The target is Death on curing protein from Eubacteriales.

Target sequence: MITLTKDQIIMLHEAIYERYGGALGVLNEGMLDSALQAPFQTFGGEELYPETKDKIIRLAYGLIKNHSFRDGNKRIGALVLLTLLEINGYHVNASNEEFVDIIMGIAASEKDDEDLKKWVEKHIGS

Starting nanobody, numbered sequentially along the chain: QVQLVESGGGLVQPGGSLRLSCVDSRSGSKILYTNWYRQAPGKERELVAALFEPIFTAYADSVKGRFTISRDNAKNTVYLQMRDLKPEDTAVYYCNLLSLDPFSRRPWGQGTQVTVSS

Structure prediction before any mutation:
């Protein structure tokens, strides 16, 4: 799996701040670490997210929901989702409106990580 | 109208070289992420190269060591330098750009045809 490090995600968030404004910085480093670790969790010696796309989905979900940054958590989660899917060979085929709808639904707690997984599976590779 | 315009394709012999260009006509956008895809007849569109400065550069295994992605920010142009071309590189090549706004993605361009045959 080609992925981003913690420092790279922080750098990407800083770039969002420079362009769109908002409060700079990590609000809760423990919650950021949790979002980064969640894709690699095991239960009974088995990975909870064995496939690359499922790890990417879990990471993006955590970035949106964990409130790791003072501001821009939706944008960093959305940007990380698109970037990691593309560089790992999953072409996303969705309108901007469809993408806005799923990200906003997750941020508003109207949709969960299983909804994101279904959305990604519907919109990759076609 | 915002358009991605790919160019530089053509017919070449095996072992030849081409440089593809991708120009984004929308001014004022800071481009973070650029990539090249290709689509051969009857196949799915596949990633060839990705550039996300300063974070990473990535290539498909089939093109590593032969292709180089680069960007000229002064010209707002992304390049794919292709060397040691093979018949399996025959495809329509597309660029894609991602700005810091993940909710305003650009539509695909028409692509540029690369044909590698003797």
């Amino acid at each position: 799996m080609i992925t981003l490090t913690k420092d790279q995600i922080i750098m990407l968030h800083e770039a969002i701040y420079e362009r769109y404004g908002g409060a700079l910085g990590v609000l809760n480093e423990g919650m950021l670490d949790s979002a980064l670790q969640a894709p690699f969790q095991t239960f009974g010696g088995e990975e909870l997210y064995p496939e690359t796309k499922d790890k990417i989905i879990r990471l993006a979900y955590g970035l949106i929901k964990n409130h790791s940054f003072r501001d821009g958590n939706k944008r960093i989660g959305a940007l990380v989702l698109l970037t990691l899917l593309e560089i790992n060979g999953y072409h996303v085929n969705a309108s901007n409106e469809e993408f806005v709808d799923i990200i906003m639904g997750i941020a508003a707690s109207e949709k969960d990580d299983e909804d994101l997984k279904k959305w990604v599976e519907k919109h990759i590779g076609s | 109208q915002v358009q991605l315009v790919e160019s530089g394709g053509g017919l070449v012999q095996p072992g030849g070289s081409l440089r593809l260009s991708c120009v984004d006509s929308r001014s004022g956008s800071k481009i973070l992420y650029t990539n090249w895809y290709r689509q051969a007849p009857g196949k799915e569109r596949e990633l060839v190269a990705a550039l996300f400065e300063p974070i990473f550069t990535a290539y498909a295994d089939s093109v590593k060591g032969r292709f180089t992605i680069s960007r000229d920010n002064a010209k707002n142009t992304v390049y794919l330098q292709m060397r040691d071309l093979k018949p399996e590189d025959t495809a329509v090549y597309y660029c894609n750009l991602l700005s810091l706004d993940p909710f305003s993605r650009r539509p695909w361009g028409q692509g540029t045809q690369v044909t590698v045959s003797s």

All structures here are modeled, and every effect on binding is a prediction drawn from them, not a measurement.

## Candidate 1: A58H + L100I

A58H + L100I is predicted to strengthen binding relative to the starting nanobody. In the binder's CDR2, Ala58 has no lasting contact, whereas the larger histidine reaches target Ile2. In CDR3, Ile100 keeps the leucine's contacts with target Ala15 and Ile16 and adds Arg19 on the same helix. Either replacement could help by covering more surface, and both enter the working design.

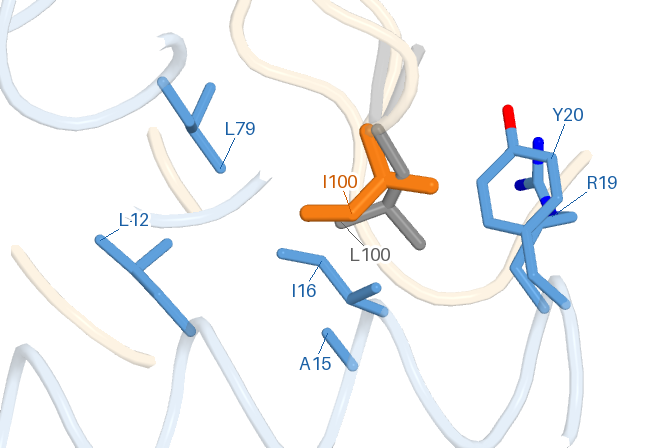
L100I beside target Ala15, Ile16 and Arg19, with the old side chain in gray, the new one in orange and target residues in blue. In every panel, a dashed line is a polar contact in that particular model; the text goes by what most predictions agree on, which may be fewer bonds.

## Candidate 2: I100E

I100E leaves predicted binding about the same. The glutamate gives up target Ala15 and Ile16 but stays against Arg19 and forms a salt bridge with it. Elsewhere, binder Leu32 picks up Ala15, while binder Glu44 leaves target Ser126. The charge pairing may offset the lost nonpolar contact, and the working design keeps Ile100.

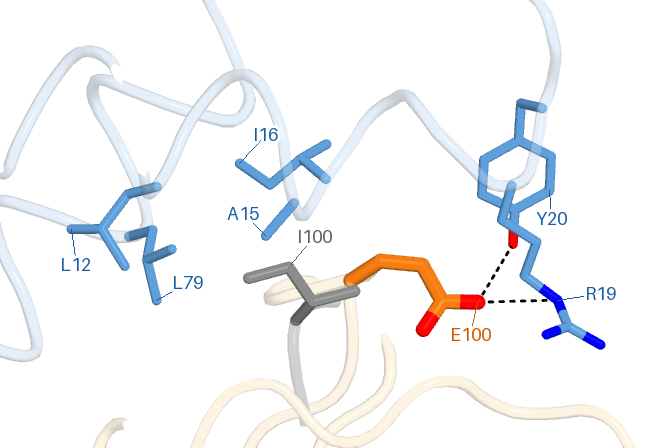
I100E with target Ala15, Ile16, Arg19 and Tyr20.

## Candidate 3: I31F + I100R

With I31F + I100R, the predicted stability of the complex is essentially unchanged. Position 31 in CDR1 makes no persistent contact as either residue. Arg100 loses target Ile16 and Arg19, but remains on Ala15, hydrogen bonds to its backbone and forms a salt bridge with Glu18. This target helix offers both charges, which may explain why position 100 tolerates glutamate and arginine alike. Neither replacement is kept.

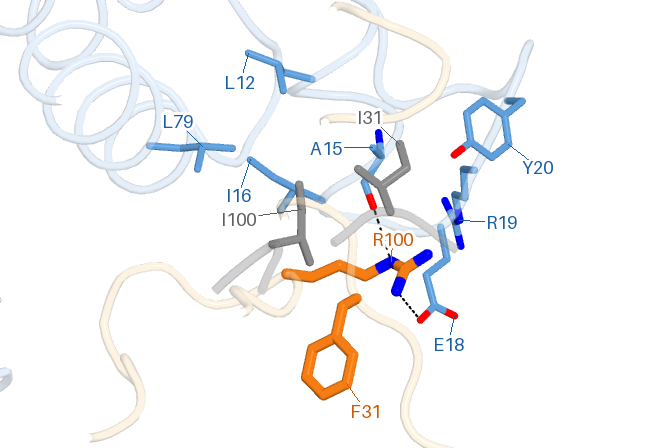
I31F + I100R with target Ala15, Ile16, Glu18 and Arg19.

## Candidate 4: I100V + D101Y

I100V + D101Y is predicted to destabilize the complex. The shorter Val100 touches target Ile16 and Tyr20 but no longer Ala15 or Arg19. Tyr101 lies against target Tyr20 and Arg75, without the aspartate's hydrogen bond to Tyr20. Nearby, binder Leu98 and Pro102 lose target Leu79 and Ala78, respectively, suggesting that the pair seats CDR3 less well. The working design stands.

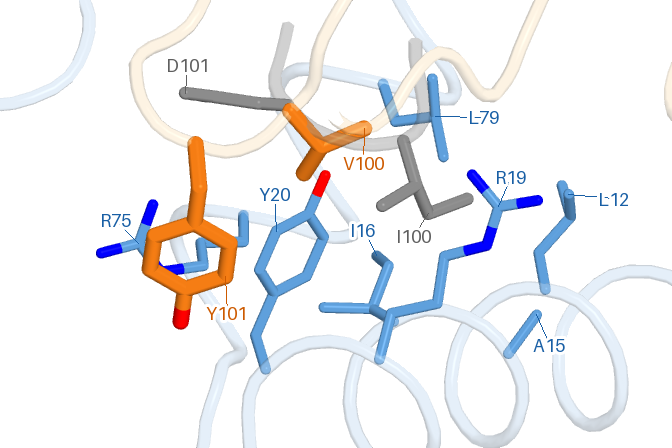
I100V + D101Y with target Ile16, Arg19, Tyr20 and Arg75.

## Candidate 5: F52W

F52W has little effect on predicted binding. The larger ring in CDR2 retains target Leu12 and extends to Leu79. However, binder Leu98 loses Leu79 and binder Tyr33 loses target Thr83, so the added bulk appears mainly to redistribute contact. Phe52 stays.

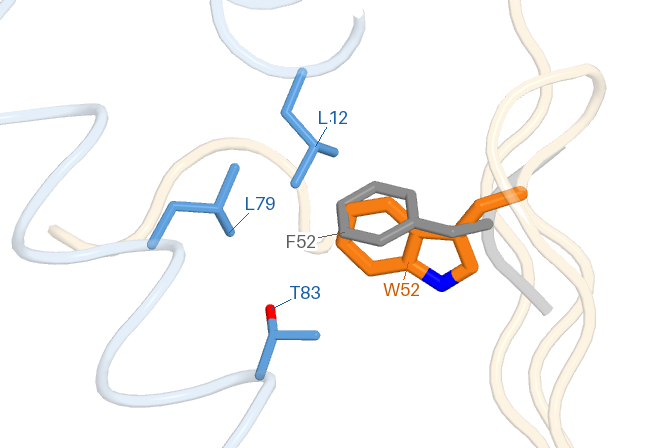
F52W with target Leu12, Leu79 and Thr83.

## Candidate 6: Y33S + F103T + S104N

Y33S + F103T + S104N is predicted to weaken binding greatly. In the working design, Tyr33 rests on target Thr83, Ser104 grazes target Asn96, and Phe103 sits among target Ala78, Phe99, Val100 and Ile103. The candidate cannot be placed reliably on the target, so its contacts are unknown. Exchanging aromatic rings for small polar side chains plausibly removes important hydrophobic surface, though no single replacement can be blamed. All three are discarded.

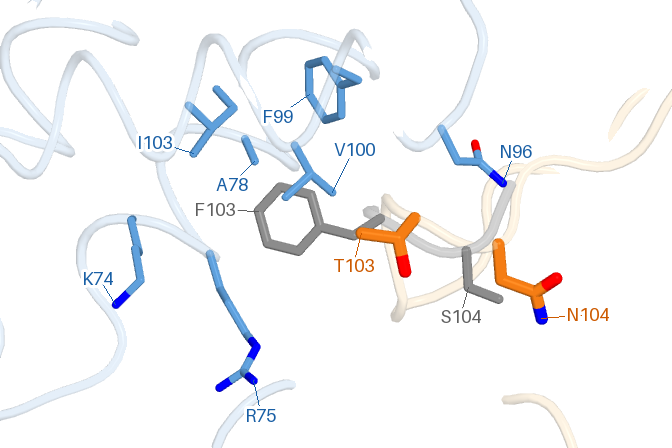
F103T + S104N with target Ala78, Asn96, Phe99, Val100 and Ile103.

## Candidate 7: L32I + Y33L + P54T

Together, L32I + Y33L + P54T are predicted to stabilize the complex. In CDR1, Ile32 meets target Leu12 and Leu79, where the leucine had no steady partner. Leu33 keeps the tyrosine's contact with target Thr83 and adds Glu86 and Ile87. In CDR2, Thr54 gives up the proline's contact with target Met11, while Phe52 gains target Leu4 and Thr83. A closer fit of aliphatic side chains against the helices may outweigh the losses. All three replacements join the working design.

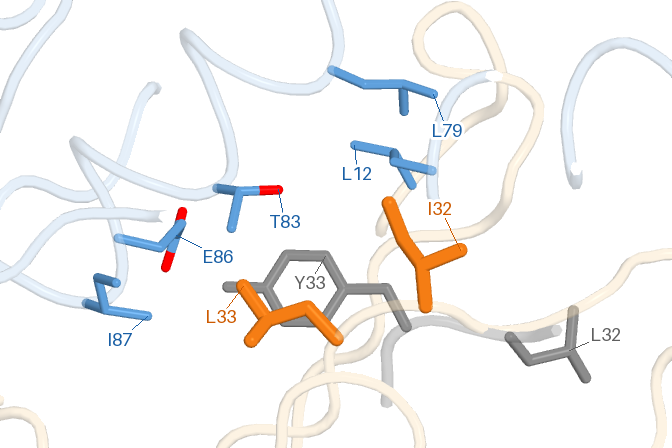
L32I + Y33L with target Leu12, Leu79, Thr83, Glu86 and Ile87.

## Candidate 8: I32R + R106Y

Weaker binding is predicted for I32R + R106Y. Arg32 fails to hold target Leu12 and Leu79, a nonpolar patch poorly suited to a charged group. In CDR3, Tyr106 loses the arginine's salt bridge with target Glu86 and finds no lasting substitute. Either loss could account for the result, and the pair is dropped.

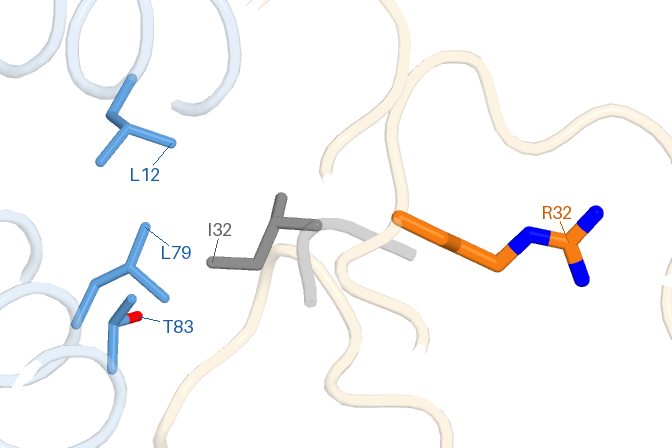
I32R with target Leu12, Leu79 and Thr83.

## Candidate 9: L33F + N35D

L33F + N35D is predicted to destabilize the complex severely. In the working design, Leu33 lies against target Thr83, Glu86 and Ile87, and Asn35 hydrogen bonds to Glu86. The candidate docks differently, with Phe33 on target Ala15 and Arg19, and Asp35 in a salt bridge with Arg19. Repulsion between the new aspartate and Glu86, a poor fit of the ring, or both may disfavor the original arrangement. Neither replacement is carried forward.

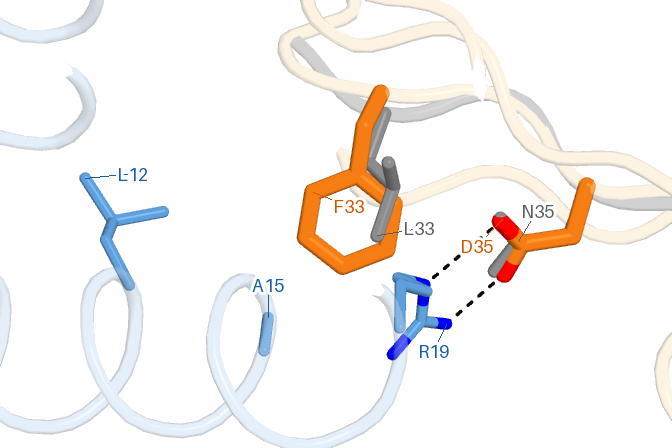
L33F + N35D with target Leu12, Ala15 and Arg19, the old binder laid onto the new pose.

## Candidate 10: I32Q + L33K + S104D

I32Q + L33K + S104D is predicted to weaken binding. Gln32 only brushes target Ala15 and Lys33 only skims target Thr83, replacing the close contacts of the aliphatic pair. Asp104, like the serine, hardly meets target Asn96. Binder Leu98 also loses target Leu79 and Leu82. Long polar side chains in CDR1 seem a poor match for this largely nonpolar surface, and the working design is unchanged.

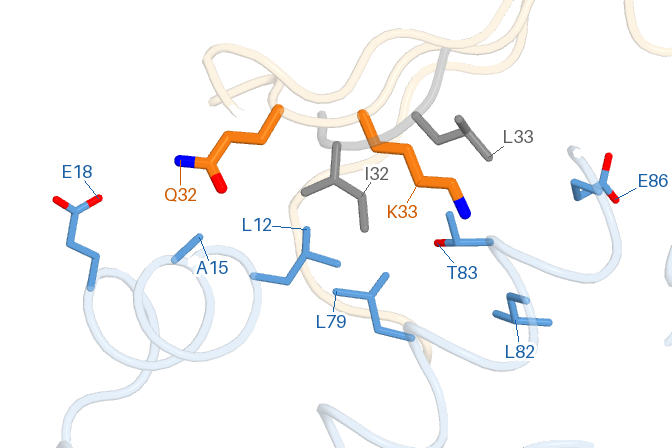
I32Q + L33K with target Leu12, Ala15, Leu79 and Thr83.

## Candidate 11: F103Y + S104A

A more stable complex is predicted with F103Y + S104A. Tyr103 preserves contact with target Phe99 and Val100 and the backbone hydrogen bond to target Asn96, but loses Ala78 and Ile103. Ala104 is as marginal against Asn96 as the serine. These contacts do not explain the gain. Both replacements pass into the working design.

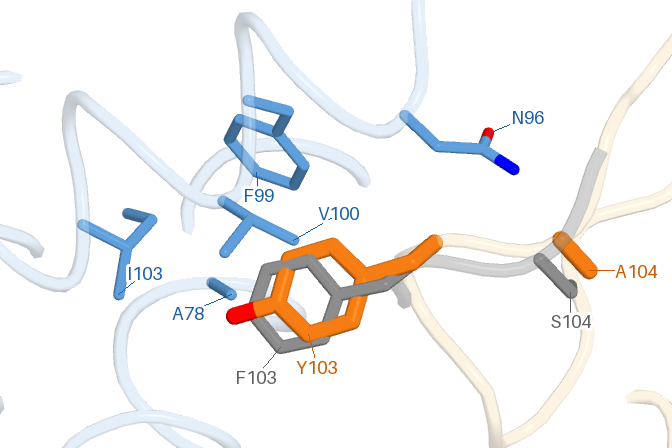
F103Y + S104A with target Asn96, Phe99, Val100 and Ile103.

## Candidate 12: E53L

On its own, E53L is predicted to strengthen binding. The glutamate in CDR2 touches target Met11, whereas the leucine engages both Met11 and Leu12. Binder Phe56 shifts from target Ile2 to Gln8 and Met11, and binder Leu98 recovers target Leu79, although binder Asn35 loses its hydrogen bond to Glu86. Leucine probably suits these hydrophobic neighbors better than a carboxylate, which is costly to withdraw from water. The working design takes Leu53.

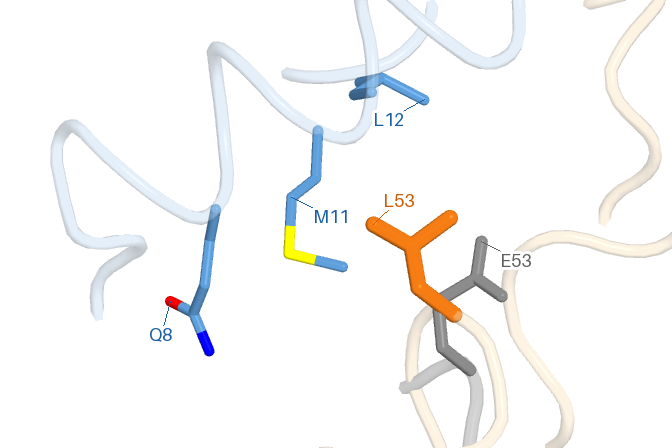
E53L with target Gln8, Met11 and Leu12.

## Candidate 13: Y103T

Y103T is predicted to weaken binding sharply. The threonine leaves target Phe99 and Val100, instead touching Asn96 and forming a backbone hydrogen bond to it. Binder Pro102 moves from target Ala78 to Phe99, and binder Leu98 and Ile100 lose target Leu79 and Tyr20, respectively. This single replacement suggests that a ring at position 103 anchors CDR3 in a way a small polar side chain cannot. Tyr103 is retained.

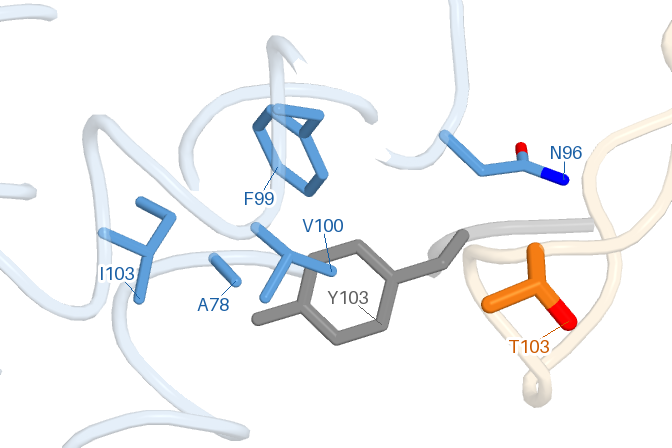
Y103T with target Ala78, Asn96, Phe99 and Val100.

## Candidate 14: G28S + L98Q

The pair G28S + L98Q is predicted to destabilize the complex. Position 28 in CDR1 has no steady contact before or after. In CDR3, Leu98 lies against target Leu79, Leu82 and Thr83; glutamine stays on both leucines and hydrogen bonds to Thr83 and the Leu79 backbone. Meanwhile, binder Arg106 loses its salt bridge with target Glu86 and its hydrogen bond to the backbone of target Val92. The new hydrogen bonds may not repay those losses and the cost of burying an amide. The candidate is set aside.

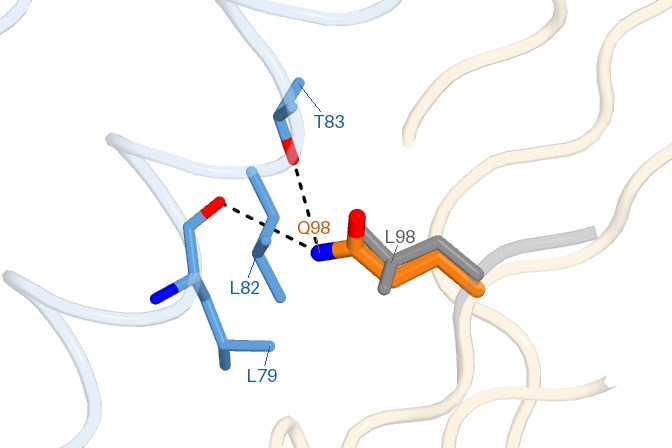
L98Q with target Leu79, Leu82 and Thr83.

## Candidate 15: F56Y + Y103F

Binding is predicted to weaken with F56Y + Y103F. In CDR2, Tyr56 keeps target Gln8 but loses Met11. Phe103 holds target Phe99 and Val100 and adds Ile103 and a backbone hydrogen bond to Asn96, while binder Ile100 loses target Tyr20. The result agrees with candidate 11 in suggesting tyrosine over phenylalanine at position 103, but neither comparison isolates that exchange. Neither replacement is adopted.

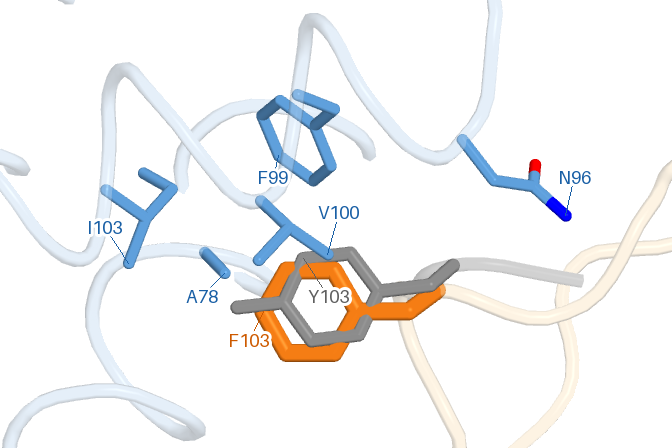
Y103F with target Asn96, Phe99, Val100 and Ile103.

## The final design and what the predictions favor

Candidate 12 is the best overall and is predicted to bind far more strongly than the starting nanobody, with a confidently modeled interface. It carries L32I + Y33L + E53L + P54T + A58H + L100I + F103Y + S104A.

Final sequence: QVQLVESGGGLVQPGGSLRLSCVDSRSGSKIILTNWYRQAPGKERELVAALFLTIFTHYADSVKGRFTISRDNAKNTVYLQMRDLKPEDTAVYYCNLLSIDPYARRPWGQGTQVTVSS

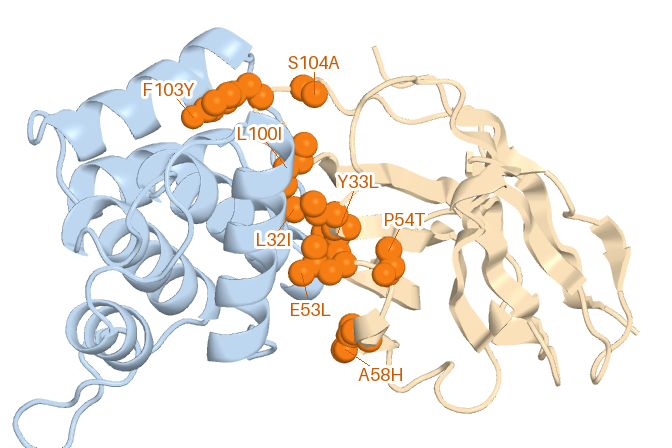
The final complex, with the target in pale blue, the binder in pale orange and side chains that differ from the start as orange spheres.

The predictions favor broad hydrophobic coverage of the target's helices. Aliphatic side chains at binder positions 32, 33 and 98 cover target Leu12, Leu79, Leu82, Thr83 and Ile87, supported by an aromatic residue at 52, with binder Phe56 and His58 reaching the target's N-terminal region. Single replacements give the clearest evidence for leucine at 53, against target Met11 and Leu12, and for a ring at 103, against target Phe99 and Val100. Binder Tyr37 and Arg106 supply polar partners for target Glu86, while position 100 accepts isoleucine or a long side chain of either charge.

The predictions disfavor a small polar residue at binder position 103. With less certainty, because these replacements come in combinations, they also argue against polar or charged side chains at 32, 33 and 98, an acid at 35 beside target Glu86, and removal of the arginine at 106.